The target is a PqqD family chaperone from Nocardiopsis alba, a protein involved in lasso peptide biosynthesis. Its binding site spans a set of strands, their connecting loops and the neighbouring helices.

Target sequence: MEFIDDTSIISTETEDGIVLLDQRKGVYWHLNGTAAEILRSLREDGDRDVAVAEIRDRYGIDESRARNDVEDLIRSLESVGVLRR

Starting design, a 92-residue minibinder: PLPYPPPPPPANGFGNPGDDRWPMTEYNLSPEAKKIYRIIQKYRRLIRRLMKNKKGLDKKKFRKYVKKQQKYAKKLLKLIAKEEKERKKKQQ

A model of the two together, with the target as the first chain:
């Protein structure tokens, strides 16, 4: 898993999440609070298993739910061009 | 401990525009944001032209245009964040 590093995608923290902007396009994406936490973890460590463990431990949920949420976000990030396969 | 937000609905695409319960939502730029976006695109084109110059890169202009592009990119993100805050007020 790798972040696409072409500097076209920029971000900022908001009151309740993260905004991602692709400067090549006329659209932006808003990540809610949980999605933003997962993205921050992936940016820091680049490891989906670390993100799963952090979400599981922080929220006290079981591993399968944490893993499903992390995997769903990764798929969304891949589909919009933030991550490459 | 922070409460865990409800799980996102199953994805049949990105979900409904403007629904905060989805983990990631796509929005179009407002007319005001598009004005700033066009300025960013102007500087991106100017930078590409400088980088194609066979006589060598004019480093002074390059740094100036990169700084301008970054300034307007920050401006655009601030406007988007403001518009997101206003959108959520209307939904509440």
């Amino acid at each position: 898993m790798e972040f696409i590093d072409d500097t076209s995608i920029i971000s900022t923290e908001t009151e309740d999440g993260i905004v991602l902007l692709d400067q090549r396009k006329g659209v932006y994406w808003h990540l809610n609070g949980t999605a933003a936490e997962i993205l921050r973890s992936l940016r820091e460590d680049g490891d989906r298993d670390v993100a799963v463990a952090e979400i599981r431990d922080r929220y006290g949920i079981d591993e399968s739910r944490a893993r499903n949420d992390v995997e769903d976000l990764i798929r969304s990030l891949e589909s919009v061009g933030v991550l490459r396969r | 401990p922070l409460p865990y937000p409800p799980p996102p609905p199953p994805a049949n695409g990105f979900g409904n525009p403007g629904d905060d319960r989805w983990p990631m939502t796509e929005y179009n730029l407002s007319p005001e944001a598009k004005k700033i976006y066009r300025i960013i695109q102007k500087y991106r084109r100017l930078i590409r032209r400088l980088m194609k110059n066979k006589k060598g890169l004019d480093k002074k202009k390059f740094r100036k245009y990169v700084k301008k592009q970054q300034k307007y990119a920050k401006k655009l993100l601030k406007l988007i964040a403001k518009e997101e805050k206003e959108r959520k007020k209307k939904q509440q």

A binder loop runs along the target strand containing Y28 and H30, while two binder helices rest against the adjoining surface. All structures and binding effects described here are computed, and however plausible, remain unmeasured. Each variant is made from, and compared with, the incumbent, meaning the best design so far.

## Variant 1: M24S, R44W, K90A

Should the binder carry M24S, R44W and K90A, its predicted affinity falls sharply. No reliable complex emerges. Binder M24, in the loop, had packed against target W29, L31, S76, L77 and V80, whereas R44 only grazed the target and K90 made no lasting contact. Losing methionine is the likeliest cause, though it is not isolated here.

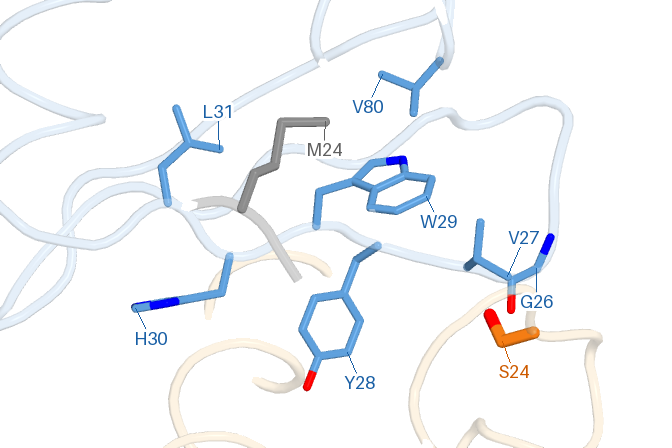
M24S overlaid on the earlier pose near target W29, L31 and V80, with the old side chain gray, the new one orange and target residues blue. Throughout, dashed lines are the polar contacts of just the one model drawn; the text goes by what most predictions agree on, which may be fewer bonds.

## Variant 2: R21Q, I80L, K85I

The R21Q, I80L, K85I variant is predicted to bind worse. In the second helix, binder L80 keeps isoleucine's contacts with target V19 and Y28 and adds L21, while positions 21 and 85 remain peripheral. The binder loop, however, loses a hydrogen bond to target N32 and packing on V27 and H30, which may outweigh that gain.

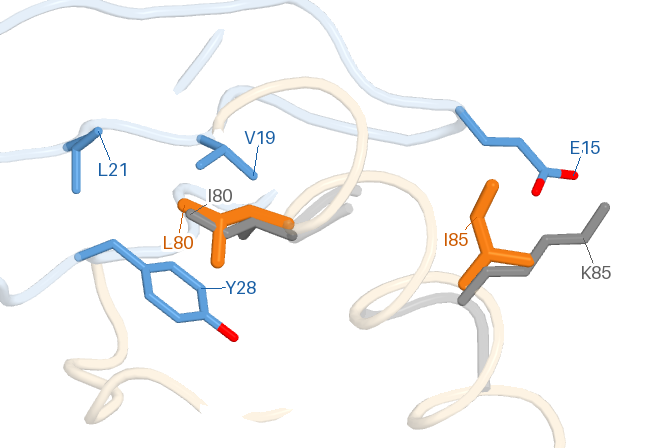
I80L and K85I with target E15, V19, L21 and Y28.

## Variant 3: M24S

M24S alone leaves a much weaker binder in the model, with no dependable pose. Serine is short and polar, and presumably cannot fill the largely hydrophobic patch around target W29, L31, L77 and V80. This substitution is enough to account for the first variant's result.

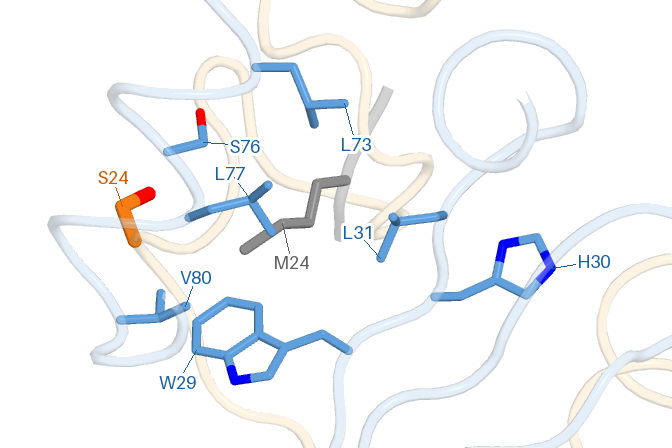
M24S overlaid on the earlier pose among target W29, L31, L77 and V80.

## Variant 4: L2K, T25S

In complex with the target, the L2K, T25S variant is predicted to bind less favorably than the incumbent. Binder S25 keeps threonine's backbone hydrogen bond with target H30, and K2 merely brushes target R58 and Y59. The contacts offer no clear explanation.

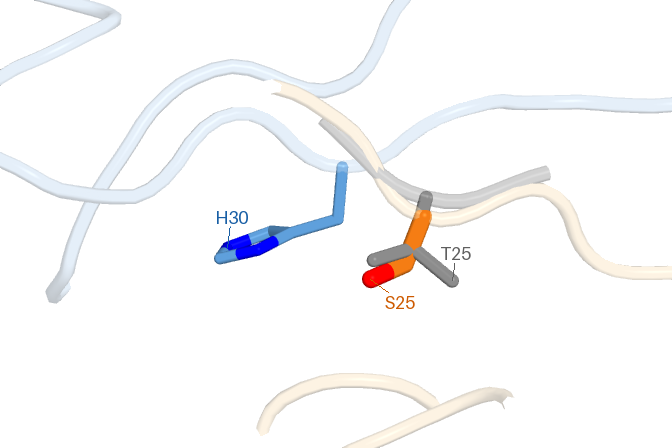
T25S beside target H30.

## Variant 5: P7N, P23Q

After P7N and P23Q, the binder is expected to bind much as before. Binder Q23 retains proline's backbone pairing with target N32 and adds a second hydrogen bond and packing there, while N7 stays marginal. Binder W22 trades its bond to N32 for packing on target T34, so gains and losses may cancel. The starting design remains the incumbent.

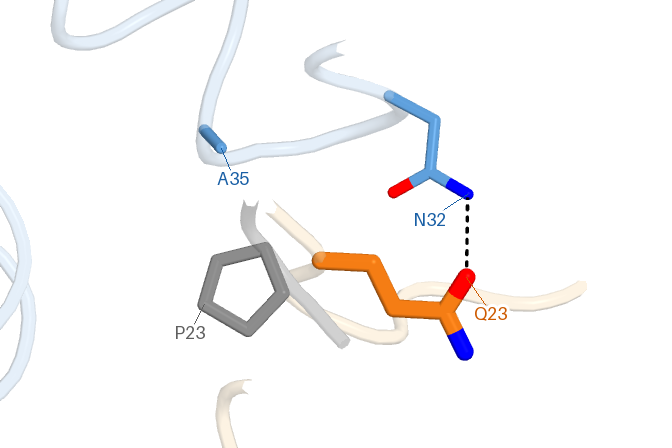
P23Q with target N32 and A35.

## Variant 6: Y37D, E84Q, K88S

Given Y37D, E84Q and K88S, the model expects greatly diminished binding and finds no convincing pose. Binder Y37, in the first helix, had covered target Q23 and G26 and bonded to the backbone of Q23 and R24. In the second helix, E84 had hydrogen-bonded to target Y28, and K88 had formed a salt bridge with D16. Any of these losses could matter.

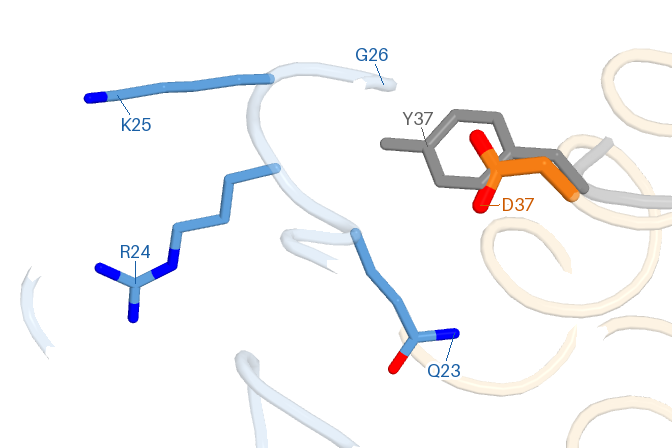
Y37D beside the target segment Q23 to G26.

## Variant 7: T25P, Y37F, R44W

With T25P, Y37F and R44W, predicted affinity rises. Binder F37 gives up tyrosine's hydrogen bonds but packs along the whole target turn from Q23 to G26, suggesting that the hydroxyl is dispensable. W44 settles against target S8, Q23 and R24, which arginine only skimmed. P25 loses the backbone bond to target H30 in this model, while binder E84 gains a hydrogen bond to that histidine. Broader aromatic packing may explain the gain, but no substitution earns individual credit. All three are carried forward.

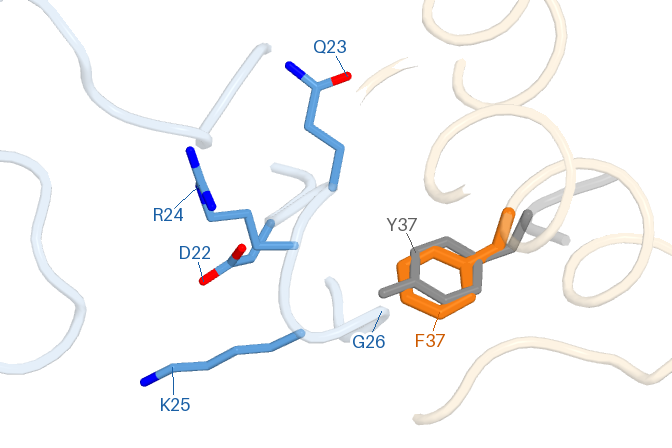
Y37F against target Q23, R24, K25 and G26.

## Variant 8: P23Q

The P23Q variant is predicted to bind better. In the incumbent, binder P23 rests on target L73; glutamine instead packs on target N32 and makes two hydrogen bonds to it. Neighbouring binder W22 gains packing on target T34 and A35 and a bond to the backbone of D69. Restoring a backbone NH, which proline lacks, may help seat the loop. The earlier neutral result could reflect P7N or the different background. P23Q joins the incumbent.

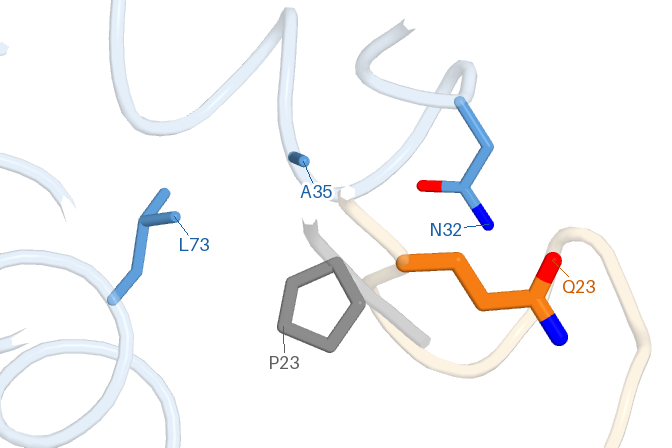
P23Q with target N32, A35 and L73.

## Variant 9: D19L

D19L leaves an about equally good binder, by prediction. The loop aspartate only skirted target N32 and T34, and leucine packs on target Y59. This added hydrophobic contact apparently offers little and is not kept.

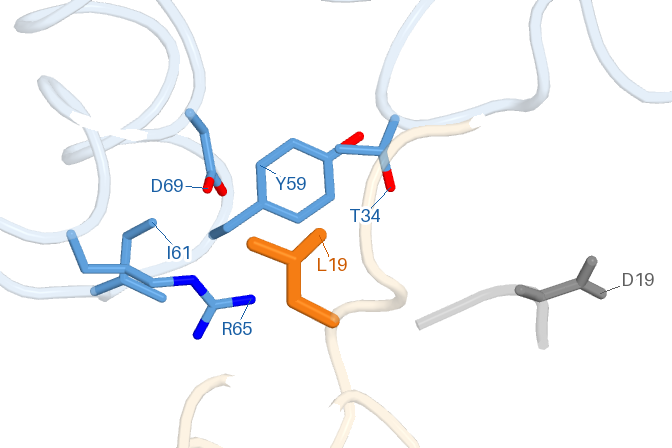
D19L near target T34 and Y59, with the old binder overlaid on the new pose.

## Variant 10: W22G, L77W

The W22G, L77W variant is computed to bind far less favorably than the incumbent. No credible pose remains. Glycine removes the binder ring that lay across target T34, A35, D69, D72 and L73. Tryptophan may also crowd the strand surface where binder L77, in the second helix, met target I10, S11, T12 and L21. The two effects cannot be separated.

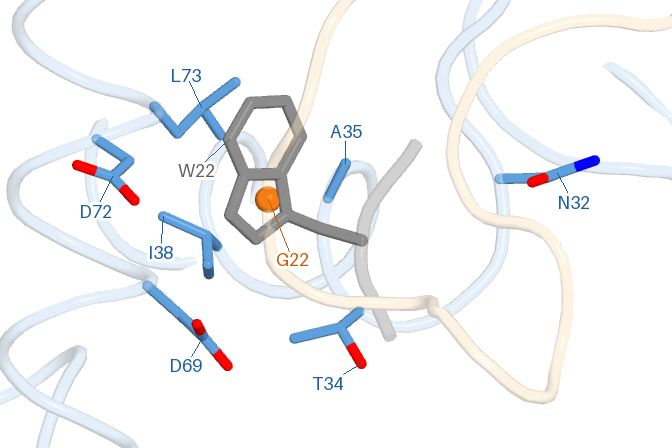
W22G with target T34, A35, D69, D72 and L73.

## Variant 11: W22Y

After W22Y, the binder is expected to bind more loosely. Of tryptophan's packing partners, tyrosine retains only target A35, and the hydrogen bond to the D69 backbone disappears. The pose shifts, and binder E26 loses its bond to target W29. This site seems to need the breadth and NH donor of an indole ring.

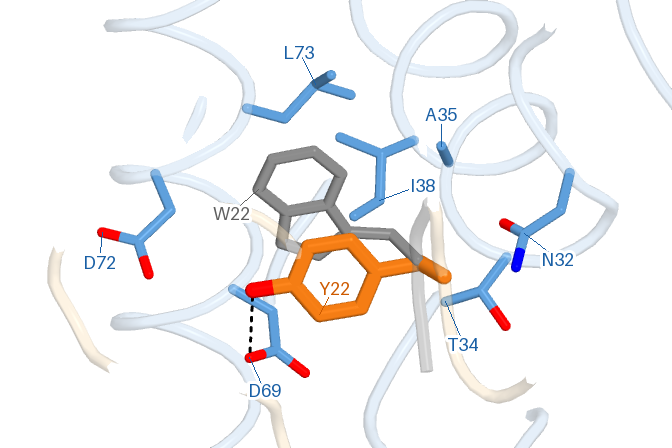
W22Y with target T34, A35, D69 and L73.

## Variant 12: R21N, M24V, E26V

Given R21N, M24V and E26V, the model expects much poorer binding, without a trustworthy pose. Binder R21 had formed a salt bridge with target D69, E26 had bonded to and packed on target W29, and M24 had filled the hydrophobic patch. Valine may be too short at position 24, as serine seemed to be, but all three substitutions are suspects.

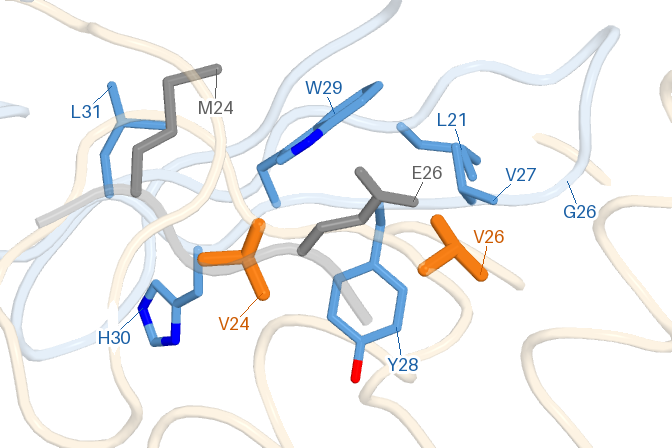
M24V and E26V overlaid on the earlier pose near target V27, W29 and L31.

## Variant 13: F14E, E26V

Should the binder carry F14E and E26V, its computed affinity drops steeply. The complex has no assured pose. Binder F14, a loop residue, had packed on target D69, where glutamate could be repelled. Valine at position 26 cannot hydrogen-bond to target W29 through its side chain. Either change could be responsible.

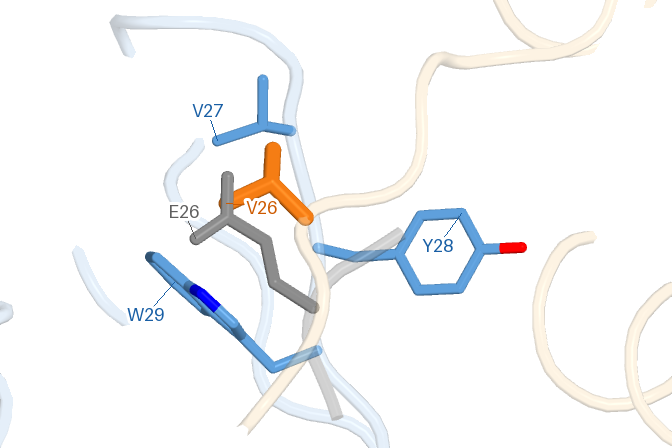
E26V with target V27, Y28 and W29.

## Variant 14: F14H, L77I

The F14H, L77I variant is predicted to bind far worse, with no reliable placement. Histidine puts a smaller, more polar ring at the binder's contact with target D69. Isoleucine branches nearer the backbone than leucine and may fit poorly against target I10, T12 and L21. Neither is tested alone.

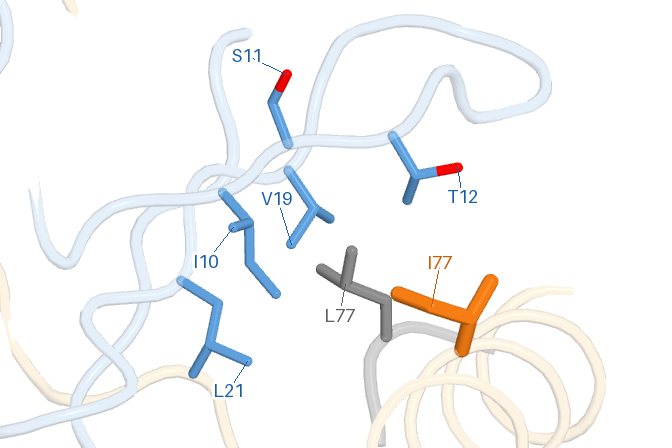
L77I overlaid on the earlier pose against target I10, S11, T12 and L21.

## Variant 15: R21D, L29F, L77T

R21D, L29F and L77T leave a much weaker binder in the model. No dependable complex forms. Aspartate reverses the binder charge facing target D69, phenylalanine adds bulk where L29 met target G26 and Y28, and threonine shrinks the hydrophobic contact at position 77. Each is a plausible liability.

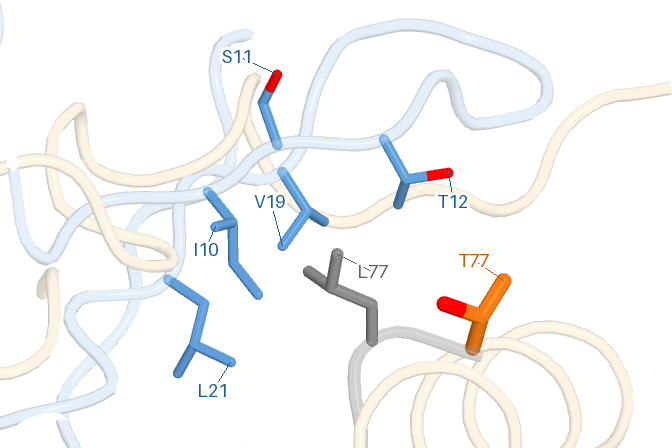
L77T overlaid on the earlier pose near target I10, T12 and L21.

## Variant 16: N12P, K88R

In complex with the target, the N12P, K88R variant is predicted to bind more favorably than the incumbent. Binder R88 preserves lysine's salt bridge with target D16 and also packs on H30, as its broad guanidinium group might allow. P12 gives up a backbone bond to target R65 and has no lasting contact, though it may stiffen the binder loop. Both are carried forward, their shares unresolved.

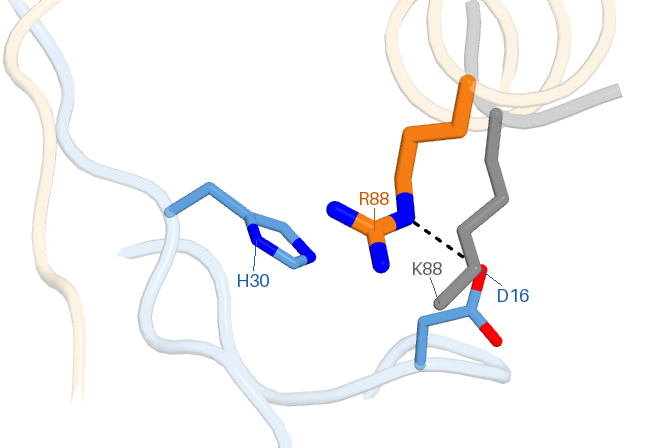
K88R with target D16 and H30.

## Variant 17: P9F

After P9F, the binder is expected to bind far more loosely. Binder P9 has no stable target contact, and phenylalanine only grazes target D72. Yet the pose shifts: binder R21 loses its bond to target N32, and W22 leaves target T34 and A35. Proline may therefore support the interface indirectly by shaping the loop.

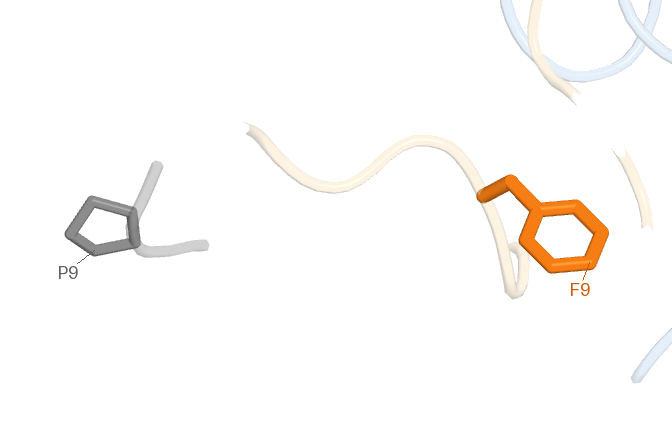
P9F, with the old binder overlaid on the new pose.

## Variant 18: L50M

Given L50M, the model expects essentially unaltered binding. Neither side chain at this first-helix position makes lasting contact with the target. Packing gained elsewhere, including binder A11 on target Y59, brings no clear benefit, and the incumbent stands.

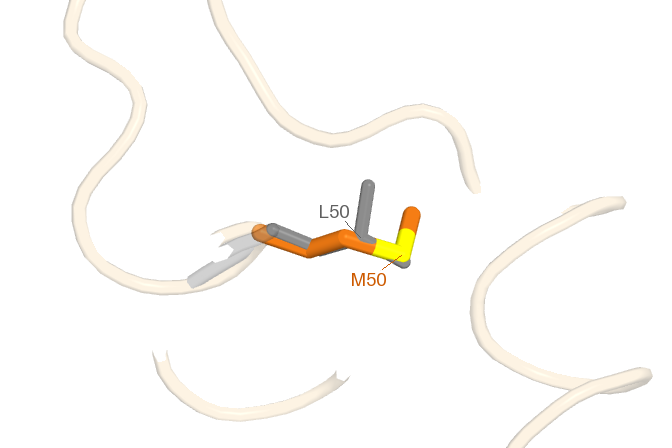
L50M in the binder.

## What the target asks of a binder

The best design combines N12P, P23Q, T25P, Y37F, R44W and K88R. It is predicted to bind far better than the start, with a confidently modelled interface.

Final design: PLPYPPPPPPAPGFGNPGDDRWQMPEYNLSPEAKKIFRIIQKYWRLIRRLMKNKKGLDKKKFRKYVKKQQKYAKKLLKLIAKEEKERRKKQQ

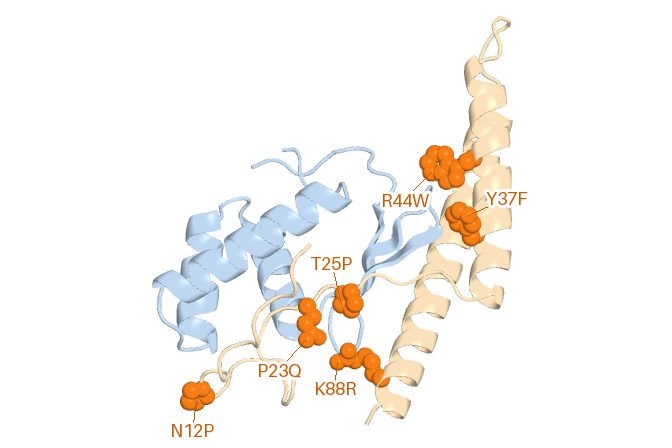
The final complex, with the target pale blue, the binder pale orange and side chains that differ from the start as orange spheres.

The predictions favor a binder loop whose backbone pairs with target Y28, H30 and N32, through binder Y27, P25 and Q23 respectively. Single substitutions give the clearest guidance: a long hydrophobic methionine at binder position 24, tryptophan at 22 against the target helices, glutamine at 23, and proline at 9.

Evidence from combined substitutions is less certain. It favors aromatic rings at binder positions 37 and 44 over the target turn around Q23, and leucine at 77 and isoleucine at 80 against the strands. It also supports keeping binder F14 and the polar partnerships of binder R21 with target D69, E26 with W29, E84 with Y28, and R88 with D16.

The predictions argue against shrinking binder positions 22 and 24 and, more tentatively, against placing acidic side chains near target D69. They also caution against treating a loop proline as expendable merely because it does not touch the target.